Biochemist: Which surface of the target does this antibody Fv cover? The target is a HalOD1 output domain-containing protein from Haloarculaceae, and numbering is sequential along each chain.

Target: MADEGTVTHAVVSAVARAEGVDPTDVEPPLSESVDTEALERLFRDTRGHVTFEYKEYVVTVSSDGDVALEPLVT

Starting Fv: VH: QVQLVQSGAEVKKPGASVKVSCKASGYTSIFLFIHWVRQAPGQGLEWMGWISLGRGGTNYTQMFQGRVTMTRDTSISTAYMEVSRLRSDDTAVYYCAREPSPFTFPFDLEVWGKGTTVTVSS VL: QSALTQPPSASGSPGQSVTISCTGTSSDVGGFDSVSWYQQHPGKAPKLMIYEVSKRPSGVPDRFSGSKSGNTASLTVSGLQAEDEADYYCSSGARGFTLVFGGGTKLTVL

Co-folded model of the target and the binder:
């Protein structure tokens, strides 16, 4: 299966809900803003959370798949 | 069991400020937001904004920008909402509320405080 | 940032059904699957009855149901009981991570 990974899917799903679109319609792909493979590897055996910028958001995501979205303030 | 415990009633004069507290007990998470909602006597619910418990980021409704400040103290699981330059039409019950899970949007406010009555009179 | 439009009142007899509408725009009700409904008895904090258009929190009976079509959401209360007499508010998420409430509907059980 073309697996986005658990953390990647959680982030894209949160953004899709914030934008009122289907997750498959979120543009640009998360992989253009963060190394999604590295993100998944980081949480494979490690608990924690990471904060990064994606689109108009500040994204915080945990190893458990919890996501917080905040507006990116310029 | 999650509870939000709010500070007691306040009586203020026009031009003063008020700071209401909202202490969370039970399950809390840095991925949760505290929302503030007010209700003037005989009126409907009015969303004021939210504060992130984790990062302390805020988002205020446009009507209240410039007069509302939200802060939090993570060491005691407490959020604060301050309204400055009070007017008589700021008289209302001020509620804090939060969603049941870390997913912050869409907002479904499941847990509510009992409200804090703020009266602004000359 | 306008409030969602609800009828100011609704009524029904015990055992009947009543439907309360909540009309917004494509920037809120129409743009997101994020409509919630709150019940408020006098002097009490609001209670969440419906979230994500049609989902019920634990402990809310299935005689409370929600739906949406276009920019209009609906709360249906079937099998009306005296304790259902309360104010009902809809809410929706809106662009910019904001929330908007409807003006409220006073439901009277006759």
């Amino acid at each position: 299966m073309a697996d986005e990974g658990t953390v990647t899917h959680a982030v894209v799903s949160a953004v899709a809900r914030a934008e009122g679109v289907d997750p498959t319609d979120v543009e640009p792909p998360l992989s253009e803003s963060v190394d999604t493979e590295a993100l998944e590897r980081l949480f494979r055996d490690t608990r924690g959370h990471v904060t990064f910028e994606y689109k108009e958001y500040v994204v915080t995501v945990s190893s458990d798949g919890d996501v917080a979205l905040e507006p990116l303030v310029t | 069991q999650v509870q939000l415990v709010q500070s007691g009633a306040e009586v203020k004069k026009p031009g003063a400020s008020v700071k209401v507290s909202c202490k969370a007990s039970g399950y809390t998470s840095i991925f949760l937001f505290i929302h503030w909602v007010r209700q003037a006597p005989g009126q409907g619910l009015e969303w004021m904004g939210w504060i992130s418990l984790g990062r302390g980021g805020t988002n205020y409704t446009q009507m209240f920008q410039g007069r509302v400040t939200m802060t939090r103290d993570t060491s005691i699981s407490t959020a604060y909402m301050e309204v400055s330059r009070l007017r008589s039409d700021d008289t209302a019950v001020y509620y804090c509320a939060r969603e049941p899970s870390p997913f912050t949007f869409p907002f479904d406010l499941e847990v509510w405080g009992k409200g804090t009555t703020v009266t602004v009179s000359s | 940032q306008s409030a969602l439009t609800q009828p100011p009142s609704a009524s029904g007899s015990p055992g009947q059904s009543v439907t309360i509408s909540c009309t917004g725009t494509s920037s809120d009700v129409g743009g997101f699957d994020s409509v919630s409904w709150y019940q408020q008895h006098p002097g009490k904090a609001p209670k969440l009855m419906i979230y994500e258009v049609s989902k019920r929190p634990s402990g809310v009976p299935d005689r409370f149901s929600g739906s949406k079509s276009g920019n209009t959401a609906s709360l249906t209360v079937s099998g009306l009981q005296a304790e259902d007499e309360a104010d009902y508010y809809c809410s929706s998420g809106a662009r910019g991570f904001t929330l908007v409430f409807g003006g409220g509907t006073k439901l009277t059980v006759l």

Structural biologist: It covers several strands and the end of a helix. Heavy CDR-H1 and CDR-H2 lie over the strands, where heavy R55 forms a salt bridge with target E70. CDR-H3 and the light chain reach the helix, where light E52 pairs with target R17. Every structure and effect here is predicted, with no binding measurements behind it.

Biochemist: What happens in the first round, with heavy F31Y, G57P and F105W?

Structural biologist: Computed binding goes down sharply. Heavy F31 originally covers target T60 to S62 and D66 to A68, heavy G57 grazes target E70, and heavy F105 rests on target R17 and A18. The variant has no reliable placement, so no single edit can be blamed.

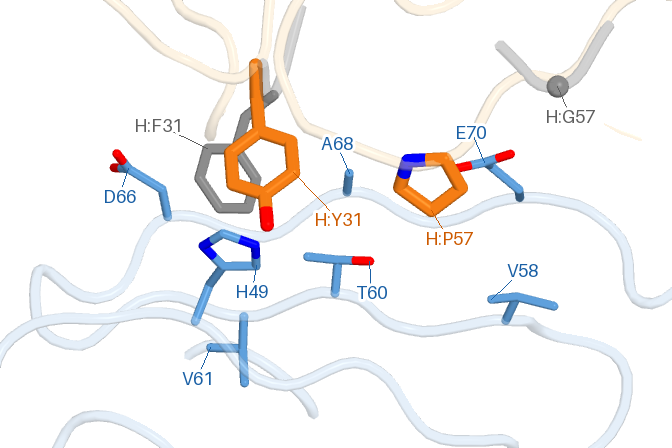
Heavy F31Y and G57P overlaid on the earlier pose near target T60, A68 and E70, with old side chains gray, new ones orange and target residues blue. The close-ups each come from a single predicted structure, whose polar contacts are dashed; only those that persist from model to model count as bonds in the text.

Biochemist: And heavy G54L, E99Q and T104Y with light A94G?

Structural biologist: The modelled interface improves, making this the current lead. Heavy T104 only skims target V67 to L69, whereas tyrosine settles against L69, plausibly burying more hydrophobic surface. Heavy L54 gains a faint contact with target T60, and the other two positions make no lasting contact before or after. All four edits carry forward, their contributions unresolved.

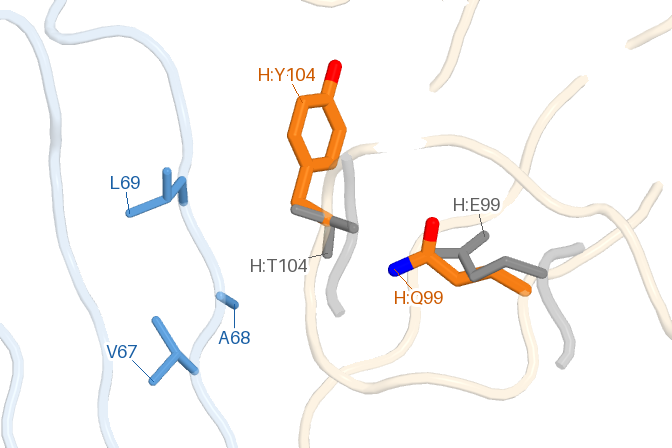
Heavy T104Y and E99Q with target V67, A68 and L69.

Biochemist: What about heavy F33L, R55Y, F105L and P106T?

Structural biologist: The modelled interface deteriorates severely, leaving no dependable pose. In the current lead, heavy F33 and R55 both meet target E70, while heavy F105 and P106 lie by the helix. Tyrosine cannot replace arginine's salt bridge, which may be part of the cost.

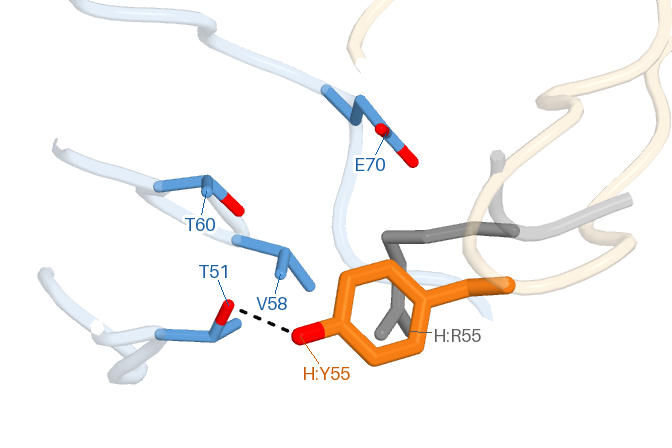
Heavy R55Y near target V58, T60 and E70.

Biochemist: How does light F97W fare alone?

Structural biologist: Computed binding goes down. This CDR-L3 phenylalanine spans target A18 on the helix and Y57, L69, E70 and P71 on the strands. Tryptophan loses A18, and heavy I30, F31 and F33 lose contacts too, suggesting that the larger ring disturbs the Fv's seating.

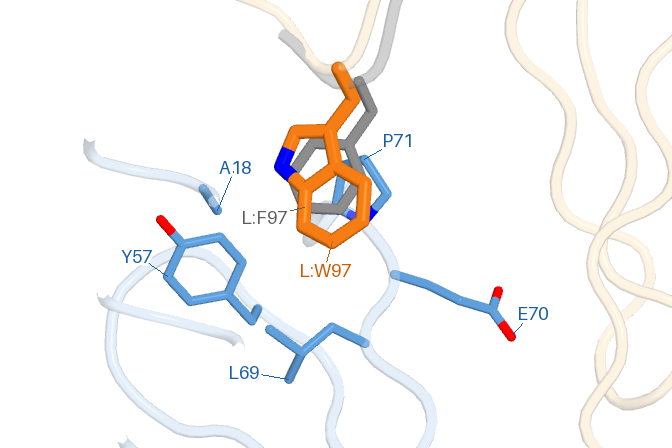
Light F97W among target A18, Y57, L69 and P71.

Biochemist: Next come heavy F31P and F105A with light G31K and F32Y.

Structural biologist: The modelled interface deteriorates. Heavy P31 merely brushes target D66, heavy A105 gives up target A18, light Y32 keeps target G20 but loses E19, and light K31 hardly engages. The pose shifts and heavy L32 takes over some strand contacts, apparently too little to replace the lost rings.

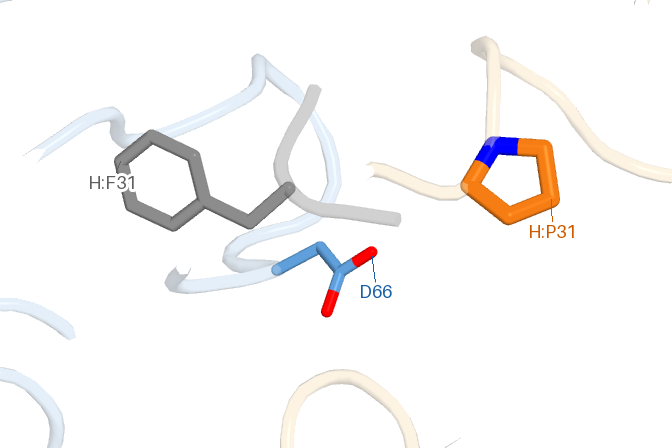
Heavy F31P beside target D66, with the old binder overlaid on the new pose.

Biochemist: What do heavy F31G, P102L, F103I and F105L do?

Structural biologist: They send computed binding down. Glycine removes nearly all of heavy F31's strand coverage, a likely contributor. In CDR-H3, L102 loses the packing on target D66, I103 makes no lasting contact, and L105 meets target R17 instead of A18.

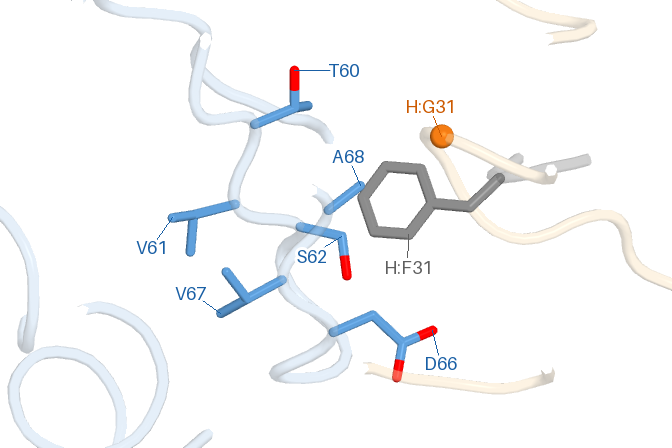
Heavy F31G over target T60, S62, D66 and A68.

Biochemist: And heavy P102Y by itself?

Structural biologist: The modelled interface deteriorates. Proline sits against target D66, but tyrosine only grazes D66 to A68, and heavy Y104 loses target L69. New contacts elsewhere, including a hydrogen bond from the light D33 backbone to target R17, do not compensate. Proline's rigidity may help shape CDR-H3.

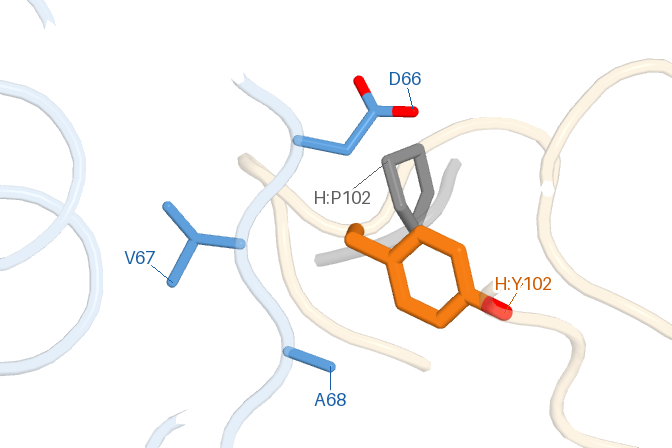
Heavy P102Y beside target D66, V67 and A68.

Biochemist: What follows from heavy F31Y, R55K and P106K with light E52A?

Structural biologist: Computed binding goes down steeply, and no trustworthy pose emerges. Light E52A removes the acidic partner of target R17, while heavy P106K puts a positive charge near that arginine, plausibly repelling it. Heavy K55 keeps its charge but may pair less well with target E70, and the effect of heavy F31Y cannot be separated.

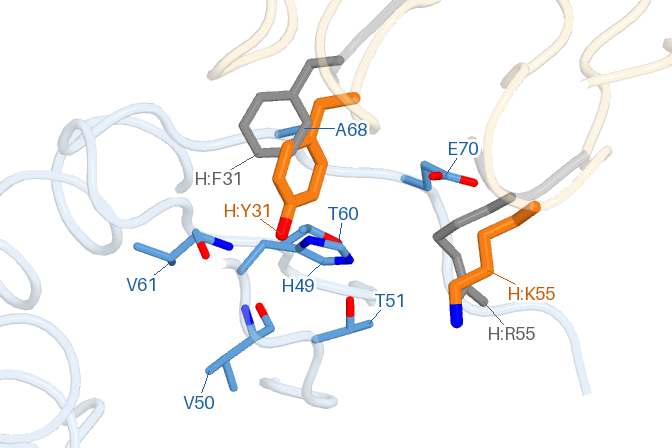
Heavy F31Y and R55K overlaid on the earlier pose near target T60, A68 and E70.

Biochemist: What does light F97D do?

Structural biologist: The modelled interface deteriorates drastically, with no convincing placement. Aspartate replaces a ring lying among target A18, Y57, L69 and P71. A short, charged side chain probably suits this nonpolar patch poorly, especially beside the like-charged target E70.

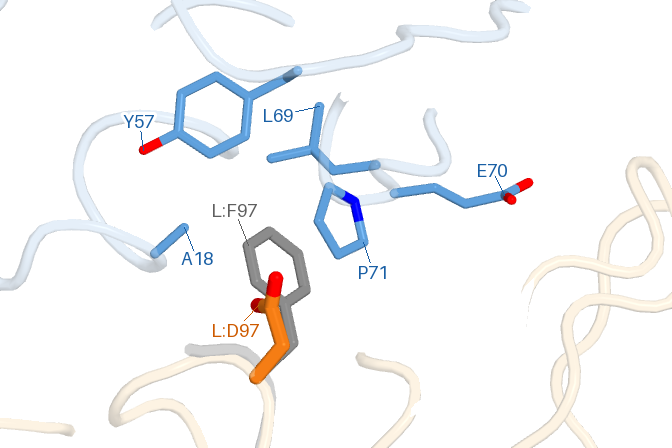
Light F97D overlaid on the earlier pose among target Y57, L69, E70 and P71.

Biochemist: And heavy G57L, in CDR-H2?

Structural biologist: Computed binding goes up, and the edit joins the current lead. Glycine scarcely reaches target E70, whereas leucine lies against target P71 and T74, probably burying their nonpolar surfaces. The pose shifts: heavy W50 gains target T74 and heavy L54 gains target E70, while heavy F31 trades target V61 and S62 for H49.

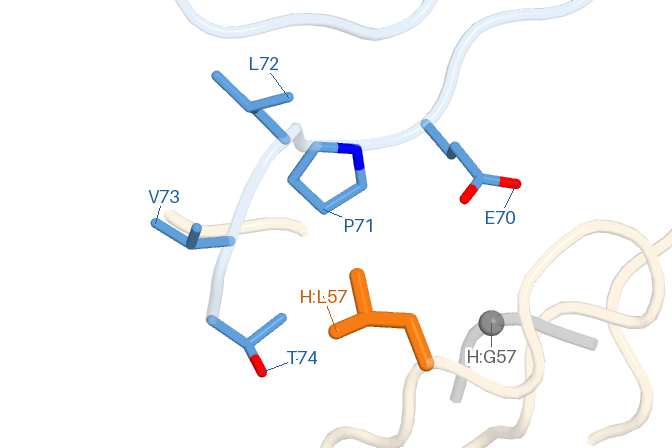
Heavy G57L along target E70 to T74.

Biochemist: How about heavy F33H and N59A with light F97M?

Structural biologist: The modelled interface deteriorates markedly. Heavy H33 loses the ring's packing on target E70 and P71, and heavy A59 no longer reaches target T74. Light M97 keeps target L69 and P71 but drops A18, Y57 and E70. Heavy R55 also loses its hydrogen bond to the target P71 backbone, and these losses seem to outweigh the gains elsewhere.

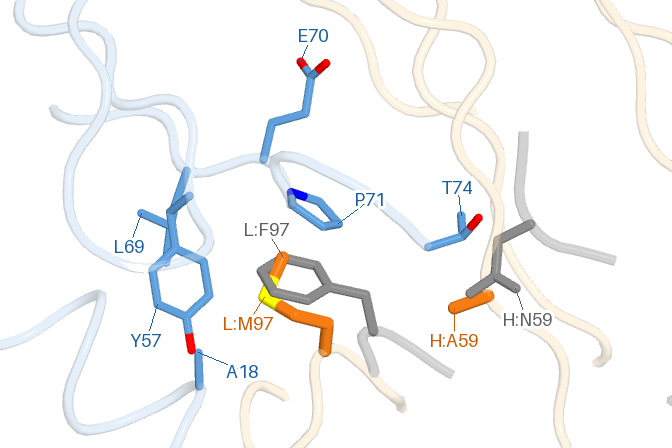
Light F97M and heavy N59A with target A18, Y57, P71 and T74.

Biochemist: What comes of heavy F31Q and F105Q with light S34W?

Structural biologist: The modelled interface improves, and all three edits enter the current lead. Where heavy F31 rests on target H49 and T60, glutamine hydrogen-bonds to T60 and the V58 backbone while lying along A68 to E70. Its amide seems suited to the strands' exposed polar groups. Heavy Q105 retains target R17, and light W34 presses on target A18, where serine only brushes R17. Heavy I30 and F103 gain strand contacts, though light F97 loses target L69 and E70.

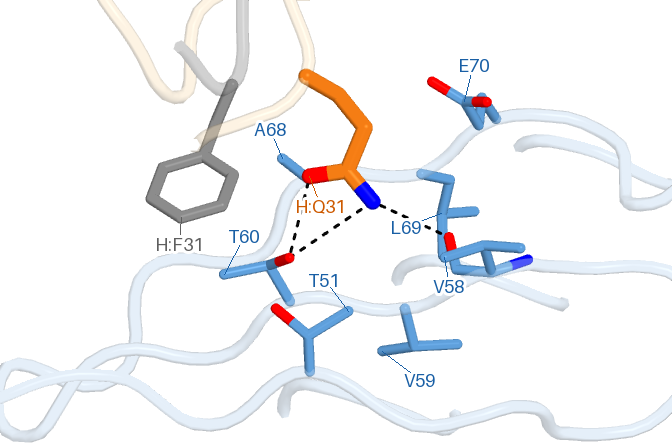
Heavy F31Q with target V58, T60 and A68 to E70.

Biochemist: What if heavy Q105F restores that phenylalanine?

Structural biologist: Computed binding goes down, so glutamine itself helps in this setting. Both side chains lie against target R17, and the variant even gains contacts elsewhere, so the contacts do not explain the result.

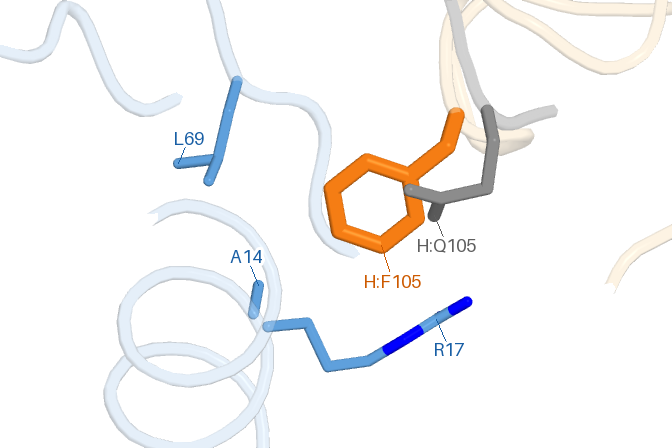
Heavy Q105F near target A14, R17 and L69.

Biochemist: And heavy Q31F and Q105F together with light R95N?

Structural biologist: Here computed binding goes down a long way. Heavy F31 covers the strands but cannot make glutamine's side-chain hydrogen bonds, and heavy I30 loses target H49 and T60. Heavy F105 meets target A18 instead of R17, and light N95 loses a faint contact with target E19. The larger drop than with Q105F alone suggests that heavy Q31 matters, though the light edit may contribute.

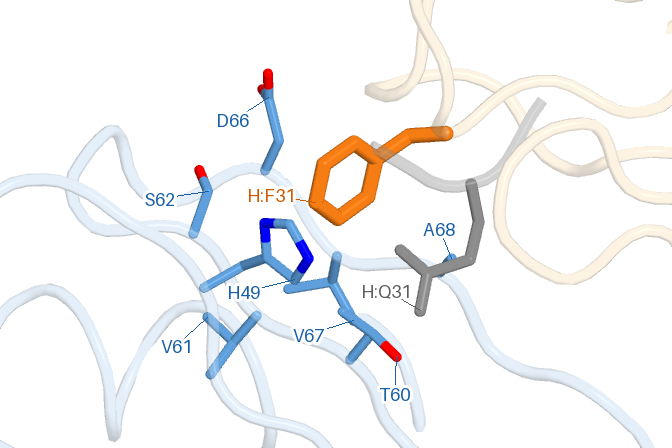
Heavy Q31F near target H49, T60, S62 and D66, with the old binder overlaid on the new pose.

Biochemist: Where does light F97V lead?

Structural biologist: The modelled interface deteriorates greatly, and the Fv cannot be placed reliably. Valine is hydrophobic, but probably too short to span target A18, Y57 and P71 as phenylalanine does.

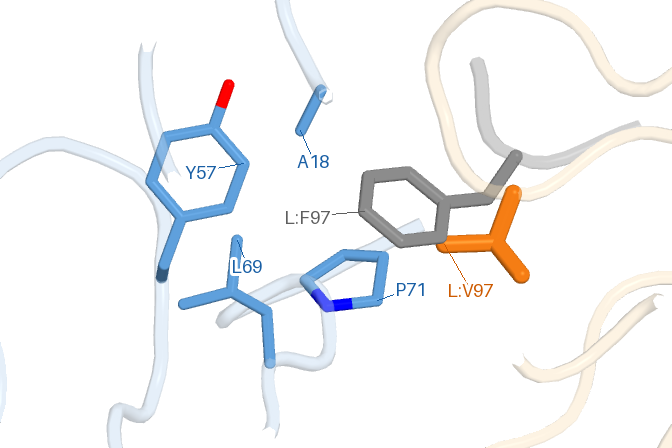
Light F97V overlaid on the earlier pose among target A18, Y57 and P71.

Biochemist: What about heavy Q105Y?

Structural biologist: Computed binding goes down. Glutamine rests on target R17, while tyrosine finds no lasting contact. Despite some gains elsewhere, heavy I30 loses target H49 and T60, and heavy Q31 loses its bond to the target V58 backbone. The ring may alter how the whole Fv sits.

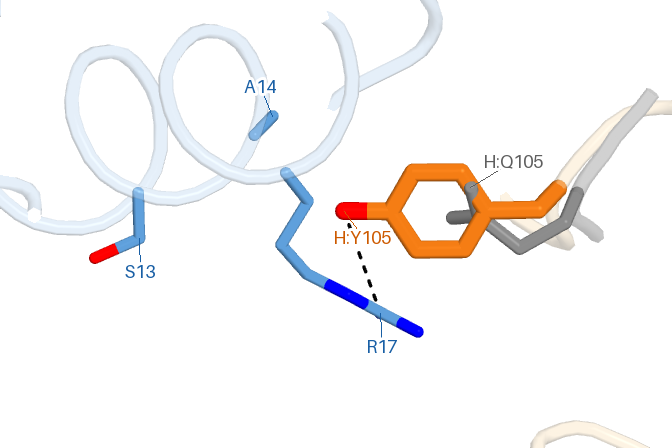
Heavy Q105Y near target S13, A14 and R17.

Biochemist: And the round with heavy F33I, L54Q, R55H and T58R?

Structural biologist: The modelled interface deteriorates sharply, with no credible pose. In the current lead, heavy R55 pairs with target E70 and hydrogen-bonds to the backbone of P71 and L72, which a shorter, mostly neutral histidine is unlikely to match. Heavy F33 and, faintly, L54 also meet target E70, and the heavy T58 backbone bonds to target T74, so the cause may be shared.

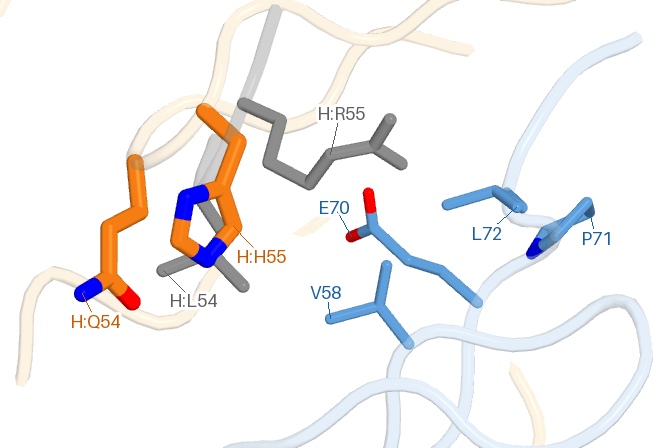
Heavy R55H and L54Q overlaid on the earlier pose near target V58 and E70 to L72.

Biochemist: What happens with heavy S29I and light F32G, D33S and F97L?

Structural biologist: Computed binding goes down heavily, and the placement is uncertain. Glycine removes the light F32 ring covering target A18 to G20, and leucine replaces the ring against target A18, Y57 and P71. These seem likelier causes than the edits at heavy S29 and light D33, which only skim target H49 and R17, respectively.

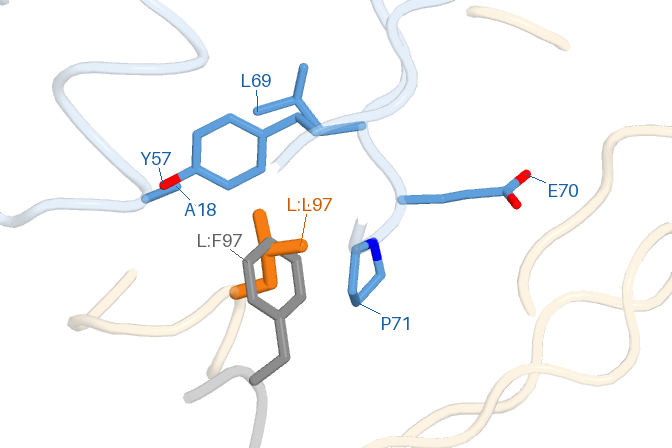
Light F97L among target A18, Y57, L69 and P71.

Biochemist: Which design is best overall?

Structural biologist: The current lead, carrying heavy F31Q, G54L, G57L, E99Q, T104Y and F105Q with light S34W and A94G. Its computed binding is far above the start's, and its interface is predicted with confidence.

Final Fv: VH: QVQLVQSGAEVKKPGASVKVSCKASGYTSIQLFIHWVRQAPGQGLEWMGWISLLRGLTNYTQMFQGRVTMTRDTSISTAYMEVSRLRSDDTAVYYCARQPSPFYQPFDLEVWGKGTTVTVSS VL: QSALTQPPSASGSPGQSVTISCTGTSSDVGGFDWVSWYQQHPGKAPKLMIYEVSKRPSGVPDRFSGSKSGNTASLTVSGLQAEDEADYYCSSGGRGFTLVFGGGTKLTVL

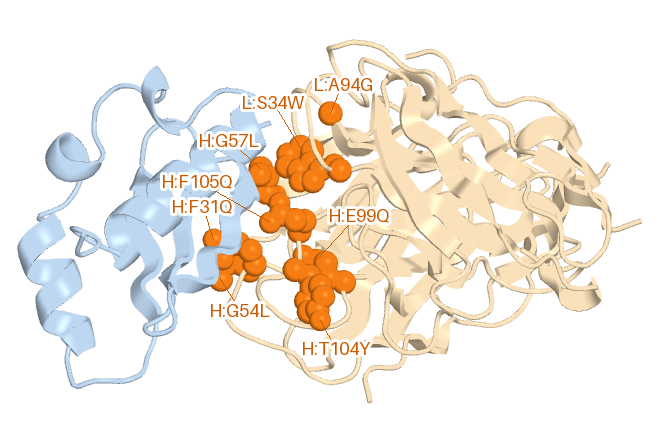
The whole final complex, with the target pale blue, the binder pale orange and side chains that differ from the start as orange spheres.

Biochemist: So what does this target want from a binder?

Structural biologist: On the strands, the predictions favor glutamine at heavy 31 for hydrogen bonds to target V58 and T60, with nonpolar packing from heavy I30 and F103. Around target E70 they favor arginine at heavy 55 and phenylalanine at heavy 33, with heavy L57 and W50 covering target P71 and T74. At the helix, they favor acidic light E52 and polar heavy Q105 beside target R17, aromatic light F32 and W34 over target A18, and phenylalanine at light 97 linking helix and strands.

Single edits support light F97 and heavy L57, P102 and Q105, while the rest is inferred from contacts and combined edits. The predictions argue against a smaller, larger or charged residue at light 97, tyrosine at heavy 102, aromatic rings at heavy 105 and, less certainly, giving up either salt bridge.